Substitutions in a nanobody designed against L-dopachrome isomerase

The target is L-dopachrome isomerase from Cyanophyceae: MPLIKVKTSVSTPEKSQIESLLKVLSAKLAQHTGKPESYVMKAFEAEVPMTFAGTTEPVCYLEIKSVGTMKPEQTKAMSQDFCQEINQFLNVPKNRIYIDSLHL

The starting nanobody, numbered sequentially along its chain, is: QVQLVESGGGLVRTGGSLRLSCAASGSSVSIKYAKWYRQAPGLQREWIATILSDGSTFYASSVEGRFTGSRENEETVYLYLNNLEPEDTAVYYCEVFLEKEKKDYWGQGTQVTVSS

This is the structural model for those sequences.
């Protein structure tokens, strides 16, 4: 079961922005993995108490679970794509976005 | 080669309307989704709309009810701007994700100016 989980310290965005972000991430996952979007579970959590590099400045943790294997180049391309999307939607600096990809 | 062309901006009075166009050109292009952003001078870029290939649309609360995104075909999307206010003055950008290329492309922006 594919899973996309977003955790961030920023204030809760508008509901429509969250829904748009999750739909966009699901579409990107499908394109990068070559698998259909069906039954991708997606979750978003804002205002999480978080620190990074000793500060409470904005951060985002993105967990992606998918089935199958990906070449390192594919994982890198997908991570860069997701990182750009988080930066654009949440205004979190790219160097404060962590992406954890688990391929089962 | 993919090129993304935005058009339809201009000067309009308060209460007026405009139609912005975002067209991708290239061999066999197909837009998976499009997003619209805007940026006023000195401000951060603001997301305003998303249009998915399945017809779903999402809007920022600042524009919901006034702006409507639509998909003309696989290569072109529109953003209809209605009941414009001076606060809507900005450069409007289209971002598209193309299925074949698996990449995001940005337009150069189109200026919308709303006068009193």
């Amino acid at each position: 079961m594919p899973l996309i989980k977003v955790k961030t310290s920023v204030s809760t965005p508008e509901k429509s922005q969250i829904e748009s972000l999750l739909k966009v991430l699901s579409a990107k996952l499908a394109q990068h993995t070559g698998k259909p979007e069906s039954y991708v579970m997606k979750a978003f959590e804002a205002e999480v108490p978080m620190t990074f590099a000793g500060t409470t400045e904005p951060v985002c943790y993105l967990e992606i679970k998918s089935v199958g294997t990906m070449k390192p180049e594919q994982t890198k391309a997908m991570s860069q794509d997701f990182c750009q999307e988080i930066n654009q939607f949440l205004n979190v600096p790219k160097n404060r976005i962590y992406i954890d990809s688990l391929h089962l | 080669q993919v090129q993304l062309v935005e058009s339809g901006g201009g000067l309009v009075r308060t209460g007026g309307s405009l139609r912005l166009s975002c067209a991708a050109s290239g061999s066999s292009v197909s837009i998976k989704y499009a997003k619209w952003y805007r940026q006023a001078p000195g401000l951060q870029r603001e997301w305003i709309a998303t249009i998915l290939s399945d017809g779903s649309t999402f809007y920022a609360s600042s524009v919901e009810g006034r702006f409507t995104g639509s998909r003309e075909n696989e290569e072109t999307v529109y953003l209809y701007l209605n009941n414009l206010e001076p606060e809507d003055t900005a450069v409007y950008y289209c971002e598209v994700f193309l299925e074949k290329e698996k990449k995001d492309y940005w337009g150069q922006g189109t200026q919308v100016t709303v006068s009193s």

All structures and binding effects described here come from prediction rather than measurement.

Given T50Q+F97H, the model expects greatly diminished binding. In the starting binder, T50 in CDR2 hydrogen-bonds to target S20, and F97 in CDR3 lies against target K28 and Q31. The mutant cannot be placed reliably, so either the longer glutamine or the more polar histidine could be responsible.

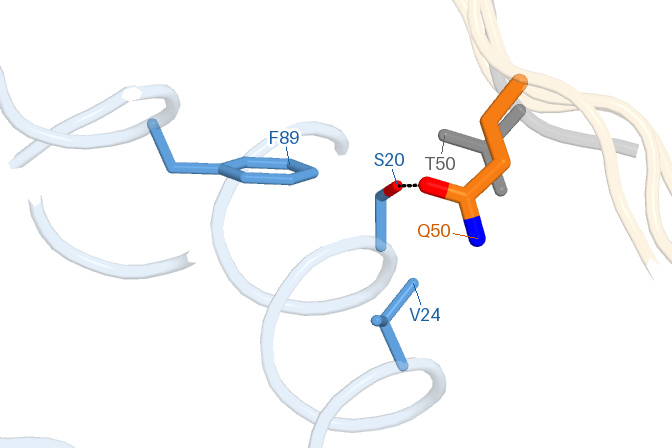
T50Q near target S20, V24 and F89, with the old side chain gray, the new one orange and target residues blue. These views use one predicted model apiece and draw its polar contacts as dashes; the text counts only contacts that most of the models share.

Following Y33E+F58N, the binder is predicted to bind far less tightly. Y33 in CDR1 covers target V24 and A27 and hydrogen-bonds to K28, while F58 in CDR2 rests along target E19, S20 and K23. No dependable complex emerges, possibly because polar side chains replace rings that cover a helical surface.

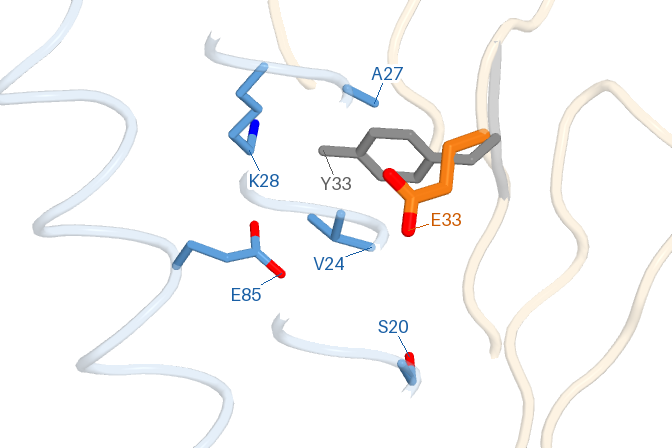
Y33E, overlaid on the earlier pose, with target V24, A27 and K28.

With L52Y+Y59H, predicted binding moves sharply downward. These CDR2 positions originally touch target K23, through the L52 side chain, and S16, through a backbone hydrogen bond from Y59. The mutant's placement is too uncertain to show which substitution does the harm.

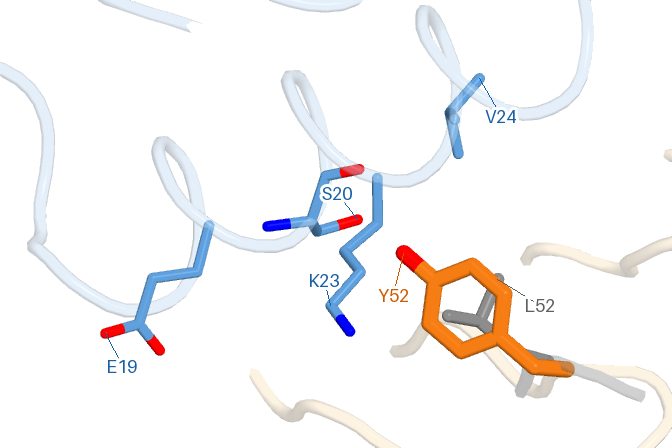
L52Y, overlaid on the earlier pose, with target S20, K23 and V24.

For F58E, computed affinity is greatly diminished. This substitution alone leaves the binder without a credible pose. Glutamate presumably cannot replace the ring's broad contact with the target helix, and may be repelled by target E19.

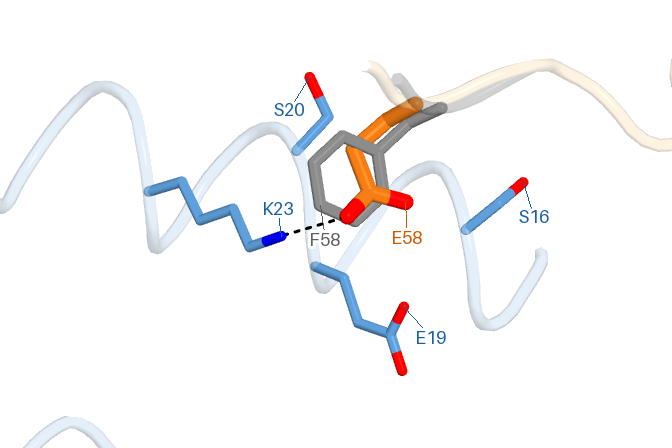
F58E beside target E19, S20 and K23.

The sequence containing K35R+F58S is predicted to bind more loosely. R35 in CDR1 preserves the lysine's salt bridge to target E85 and contact with F89, but S58 only grazes target S20 and K23. Binder F97 and W106 also lose target K28 and Q88, respectively. The missing ring is the likelier cause.

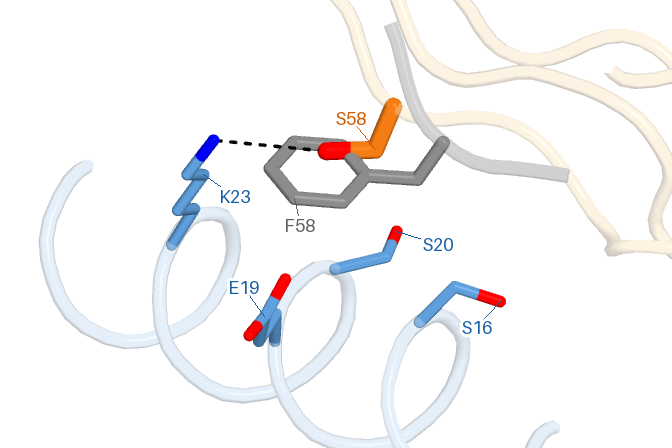
F58S beside target E19, S20 and K23.

Given E99T, the model expects improved binding, and this mutant becomes the best design so far. The CDR3 glutamate hardly reaches target Q31, whereas threonine sits against it and makes a backbone hydrogen bond. Binder K102 also gains target H32, suggesting that the loop settles closer.

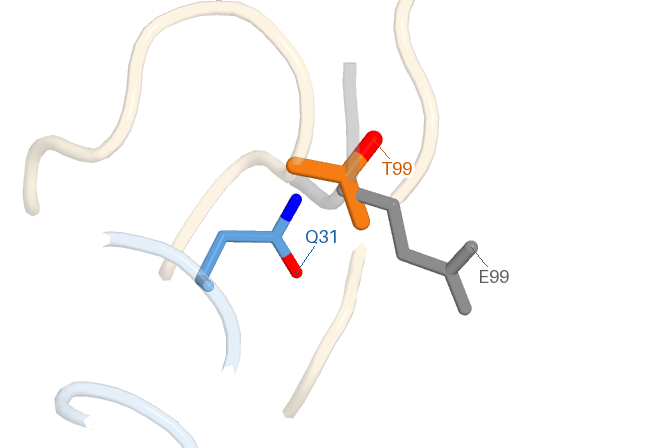
E99T beside target Q31.

Following K32R+F58Y, the binder is predicted to bind more tightly, and both substitutions are carried forward. R32 in CDR1 keeps contact with target A27, extends to Q31 and forms a salt bridge with E37. Y58 retains the phenylalanine's contacts. Binder D54 gains a salt bridge to target K23, although T99 loses its backbone hydrogen bond. The credit cannot be divided between the substitutions.

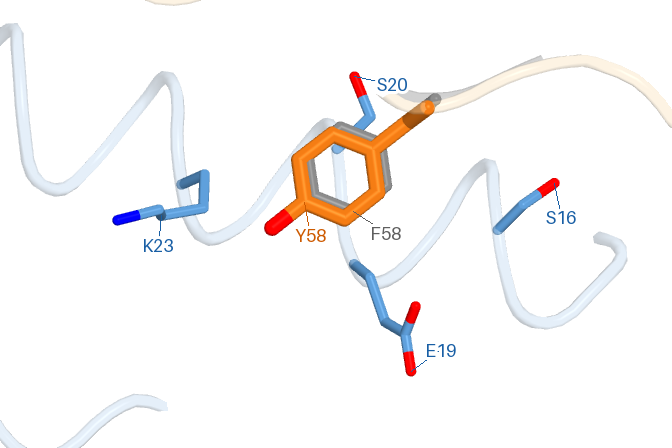
F58Y beside target E19, S20 and K23.

With Y33F+Y58L, modelled binding falls below that of the best design so far. F33 gives up the hydrogen bond to target K28 but covers V24, A27 and K28. L58 no longer reaches target K23. Although T99 recovers its hydrogen bond, binder D54 loses its salt bridge and K102 its contact with target H32. Reduced engagement of K23 may explain the decline.

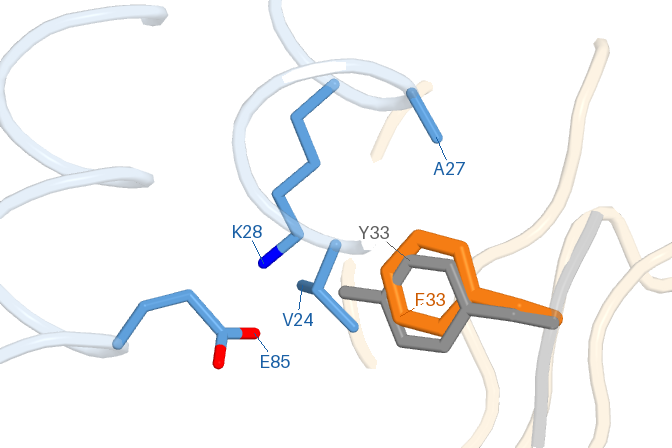
Y33F beside target V24, A27 and K28.

For T99S, computed affinity is about the same, and threonine stays. Serine merely brushes target Q31, so the contact supplied by threonine's methyl group appears to matter little.

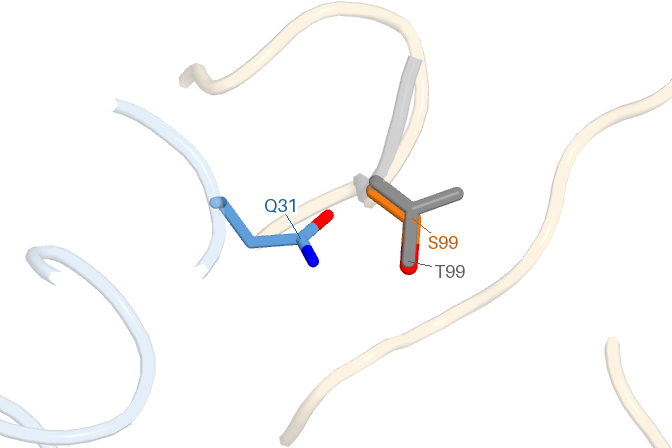
T99S beside target Q31.

The sequence containing Y58L+F97Y+T99E+K102F is predicted to bind much more loosely. The binder shifts: L58 moves to target F89, and framework W47 leaves target S16, Q17 and S20 for Q88. In CDR3, Y97 keeps only target Q31, F102 scarcely meets it and E99 makes no lasting contact. No single substitution can be blamed for the rearrangement.

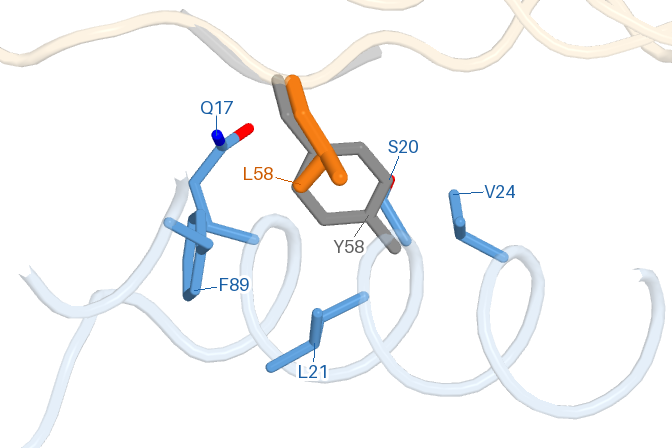
Y58L, with the old binder overlaid on the new pose, near target S20, V24 and F89.

Given Y33F+L52F+S56E+K102L, the model expects improved binding, making this the best design so far. F33 again trades its hydrogen bond for contact with target A27, and F52 spans target K23 and V24. In CDR2, E56 lies along K23 and forms a salt bridge where serine hardly touched. L102 keeps the lysine's contacts with target Q31 and H32, while binder L98, T99 and E101 gain backbone hydrogen bonds to Q31. Broader nonpolar cover and charge pairing plausibly both contribute, though neither is isolated.

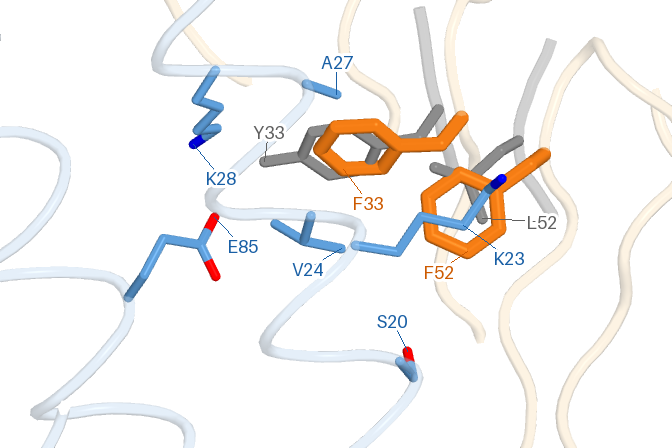
Y33F and L52F beside target K23, V24, A27 and K28.

Following S28D+T57V, the binder is predicted to bind about as tightly as before, and neither substitution is kept. These CDR1 and CDR2 positions make no persistent target contact in either form. Binder E56 stops lying against target K23, at no evident cost.

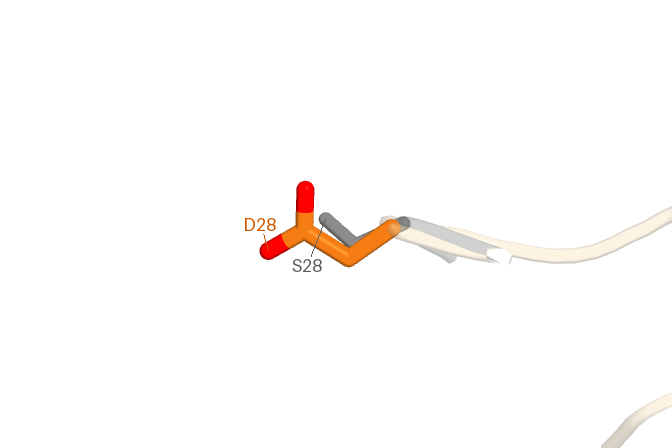
S28D, with no target residue near enough to be drawn.

With F33L+T50V, predicted binding goes down. L33 retains target V24 but misses A27 and K28, while V50 lacks the hydroxyl that bonded to target S20. A new hydrogen bond from binder Y37 to target Q88 apparently fails to compensate, and either loss could matter.

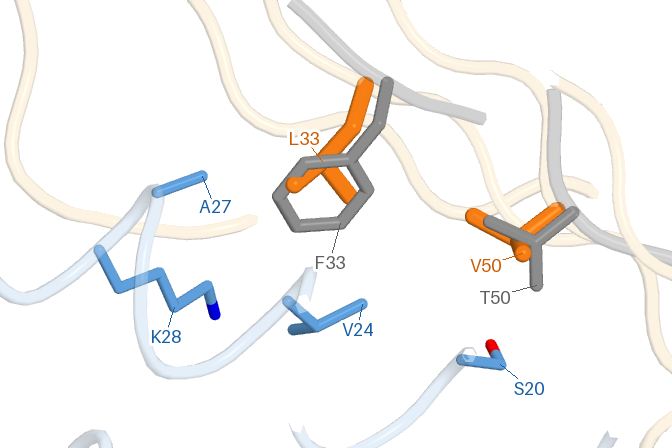
F33L and T50V beside target S20, V24, A27 and K28.

For T57V alone, computed affinity is essentially retained, and the design stays unchanged. Neither side chain engages the target steadily. Binder E56 again loses its close fit against target K23 while keeping the salt bridge, so that fit seems dispensable.

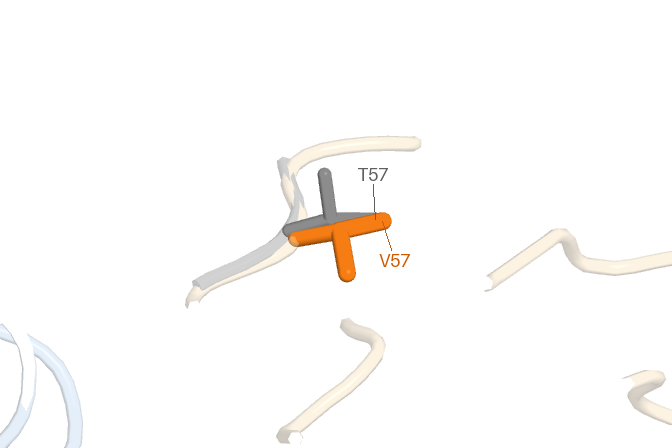
T57V, with no target residue near enough to be drawn.

The sequence containing K35S+E56Y is predicted to bind far more loosely. The substitutions remove salt bridges to target E85 and K23, respectively, and no trustworthy pose results. Earlier designs managed with serine at 56, which points toward the loss of K35, although tyrosine could also fit poorly.

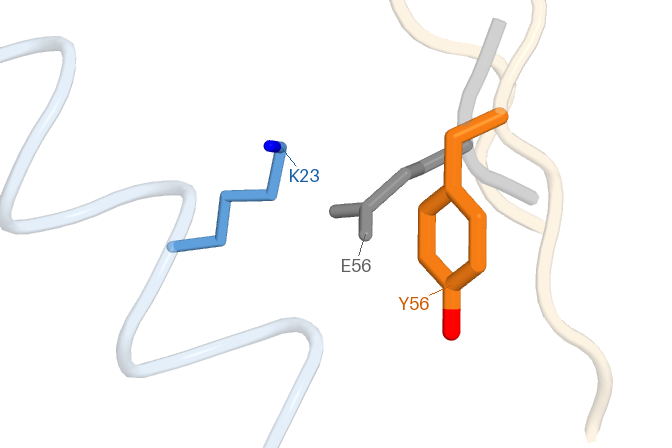
E56Y, overlaid on the earlier pose, with target K23.

Given F33S+Y58V+E95Q+D104N, the model expects greatly diminished binding. In CDR3, the new amides remove negative charge near target E85; Q95 hydrogen-bonds to target Q88, and N104 to K28 and D81, replacing a salt bridge to K28. However, S33 loses steady contact, V58 touches only target S16 and E19, and binder D54 loses target K23. The missing rings probably outweigh any electrostatic relief.

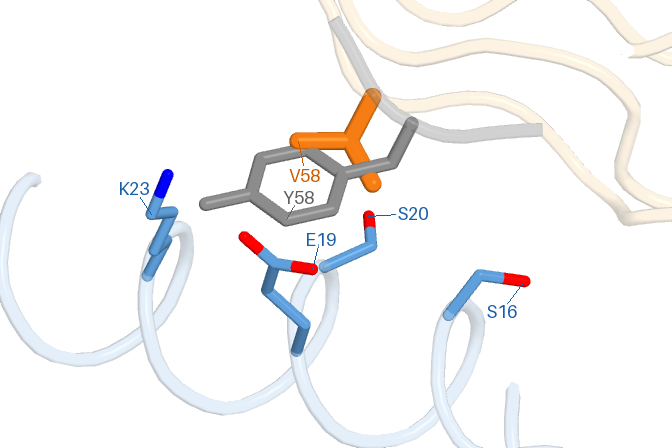
Y58V beside target S16, E19, S20 and K23.

Following Y58F+Y59L+F97I+T99S, the binder is predicted to bind less tightly. Every new residue keeps its predecessor's partners, including target K28 and Q31 for I97. Only indirect losses appear, namely binder R32's hydrogen bond to target Q31 and E56's fit against K23, so the contacts explain this result poorly.

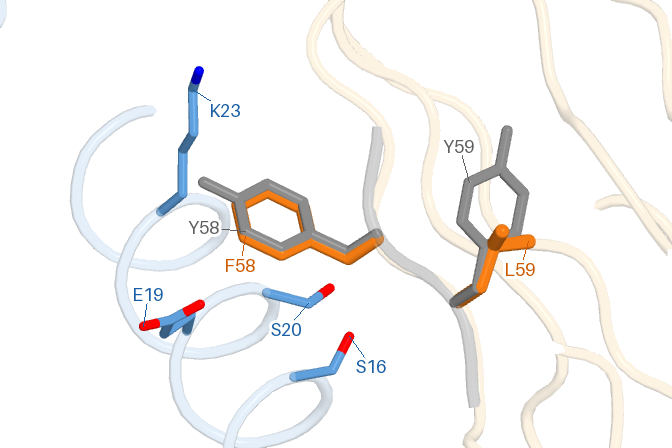
Y58F and Y59L beside target S16, E19, S20 and K23.

With D54W+Y58L, modelled binding drops steeply. Both original CDR2 residues engage target K23, the aspartate through its charge and the tyrosine through its ring. The mutant has no reliable pose, so the cause may be the lost contacts, the bulk of tryptophan or both.

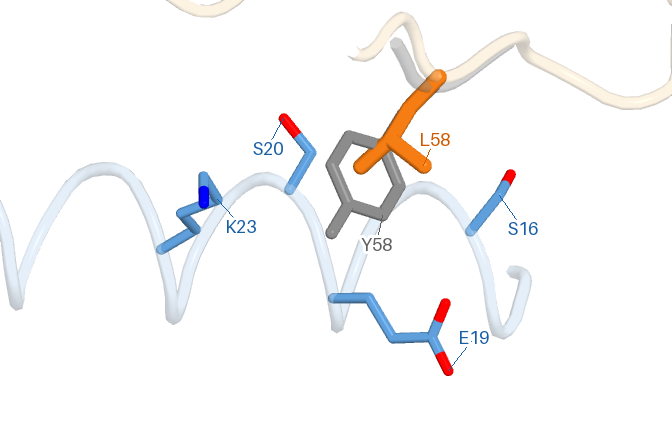
Y58L, overlaid on the earlier pose, with target E19, S20 and K23.

The best design overall carries K32R+Y33F+L52F+S56E+F58Y+E99T+K102L and is predicted to bind far better than the start, with a confidently modelled interface. Its sequence is: QVQLVESGGGLVRTGGSLRLSCAASGSSVSIRFAKWYRQAPGLQREWIATIFSDGETYYASSVEGRFTGSRENEETVYLYLNNLEPEDTAVYYCEVFLTKELKDYWGQGTQVTVSS

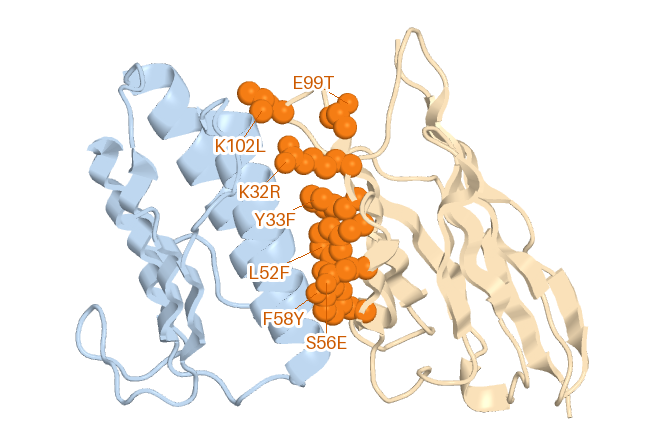
The final complex, with the target pale blue, the binder pale orange and the substituted side chains as orange spheres.

The predictions favor a binder that covers the target helix from S16 to H32 with aromatic side chains. Binder position 58 has the strongest evidence: phenylalanine or tyrosine spans target E19, S20 and K23, and every mutant with a nonaromatic residue there fares worse. Phenylalanines at 33, 52 and 97 continue this cover across target V24, A27, K28 and Q31. Binder W47 and the T50 hydroxyl meet the helix around target S20, while a small, uncharged residue at 99 suits the CDR3 approach to target Q31.

Around this core, the favored design matches charges, with acidic binder residues at 54 and 56 for target K23 and at 104 for K28, and basic residues at 32 and 35 for target E37 and E85. The predictions argue against shrinking the rings at 33 and 58, placing an acid at 58 or removing the salt bridges, although most of that evidence comes from combined substitutions. The changes tried at binder positions 28 and 57, which make no steady contact, offer no predicted gain.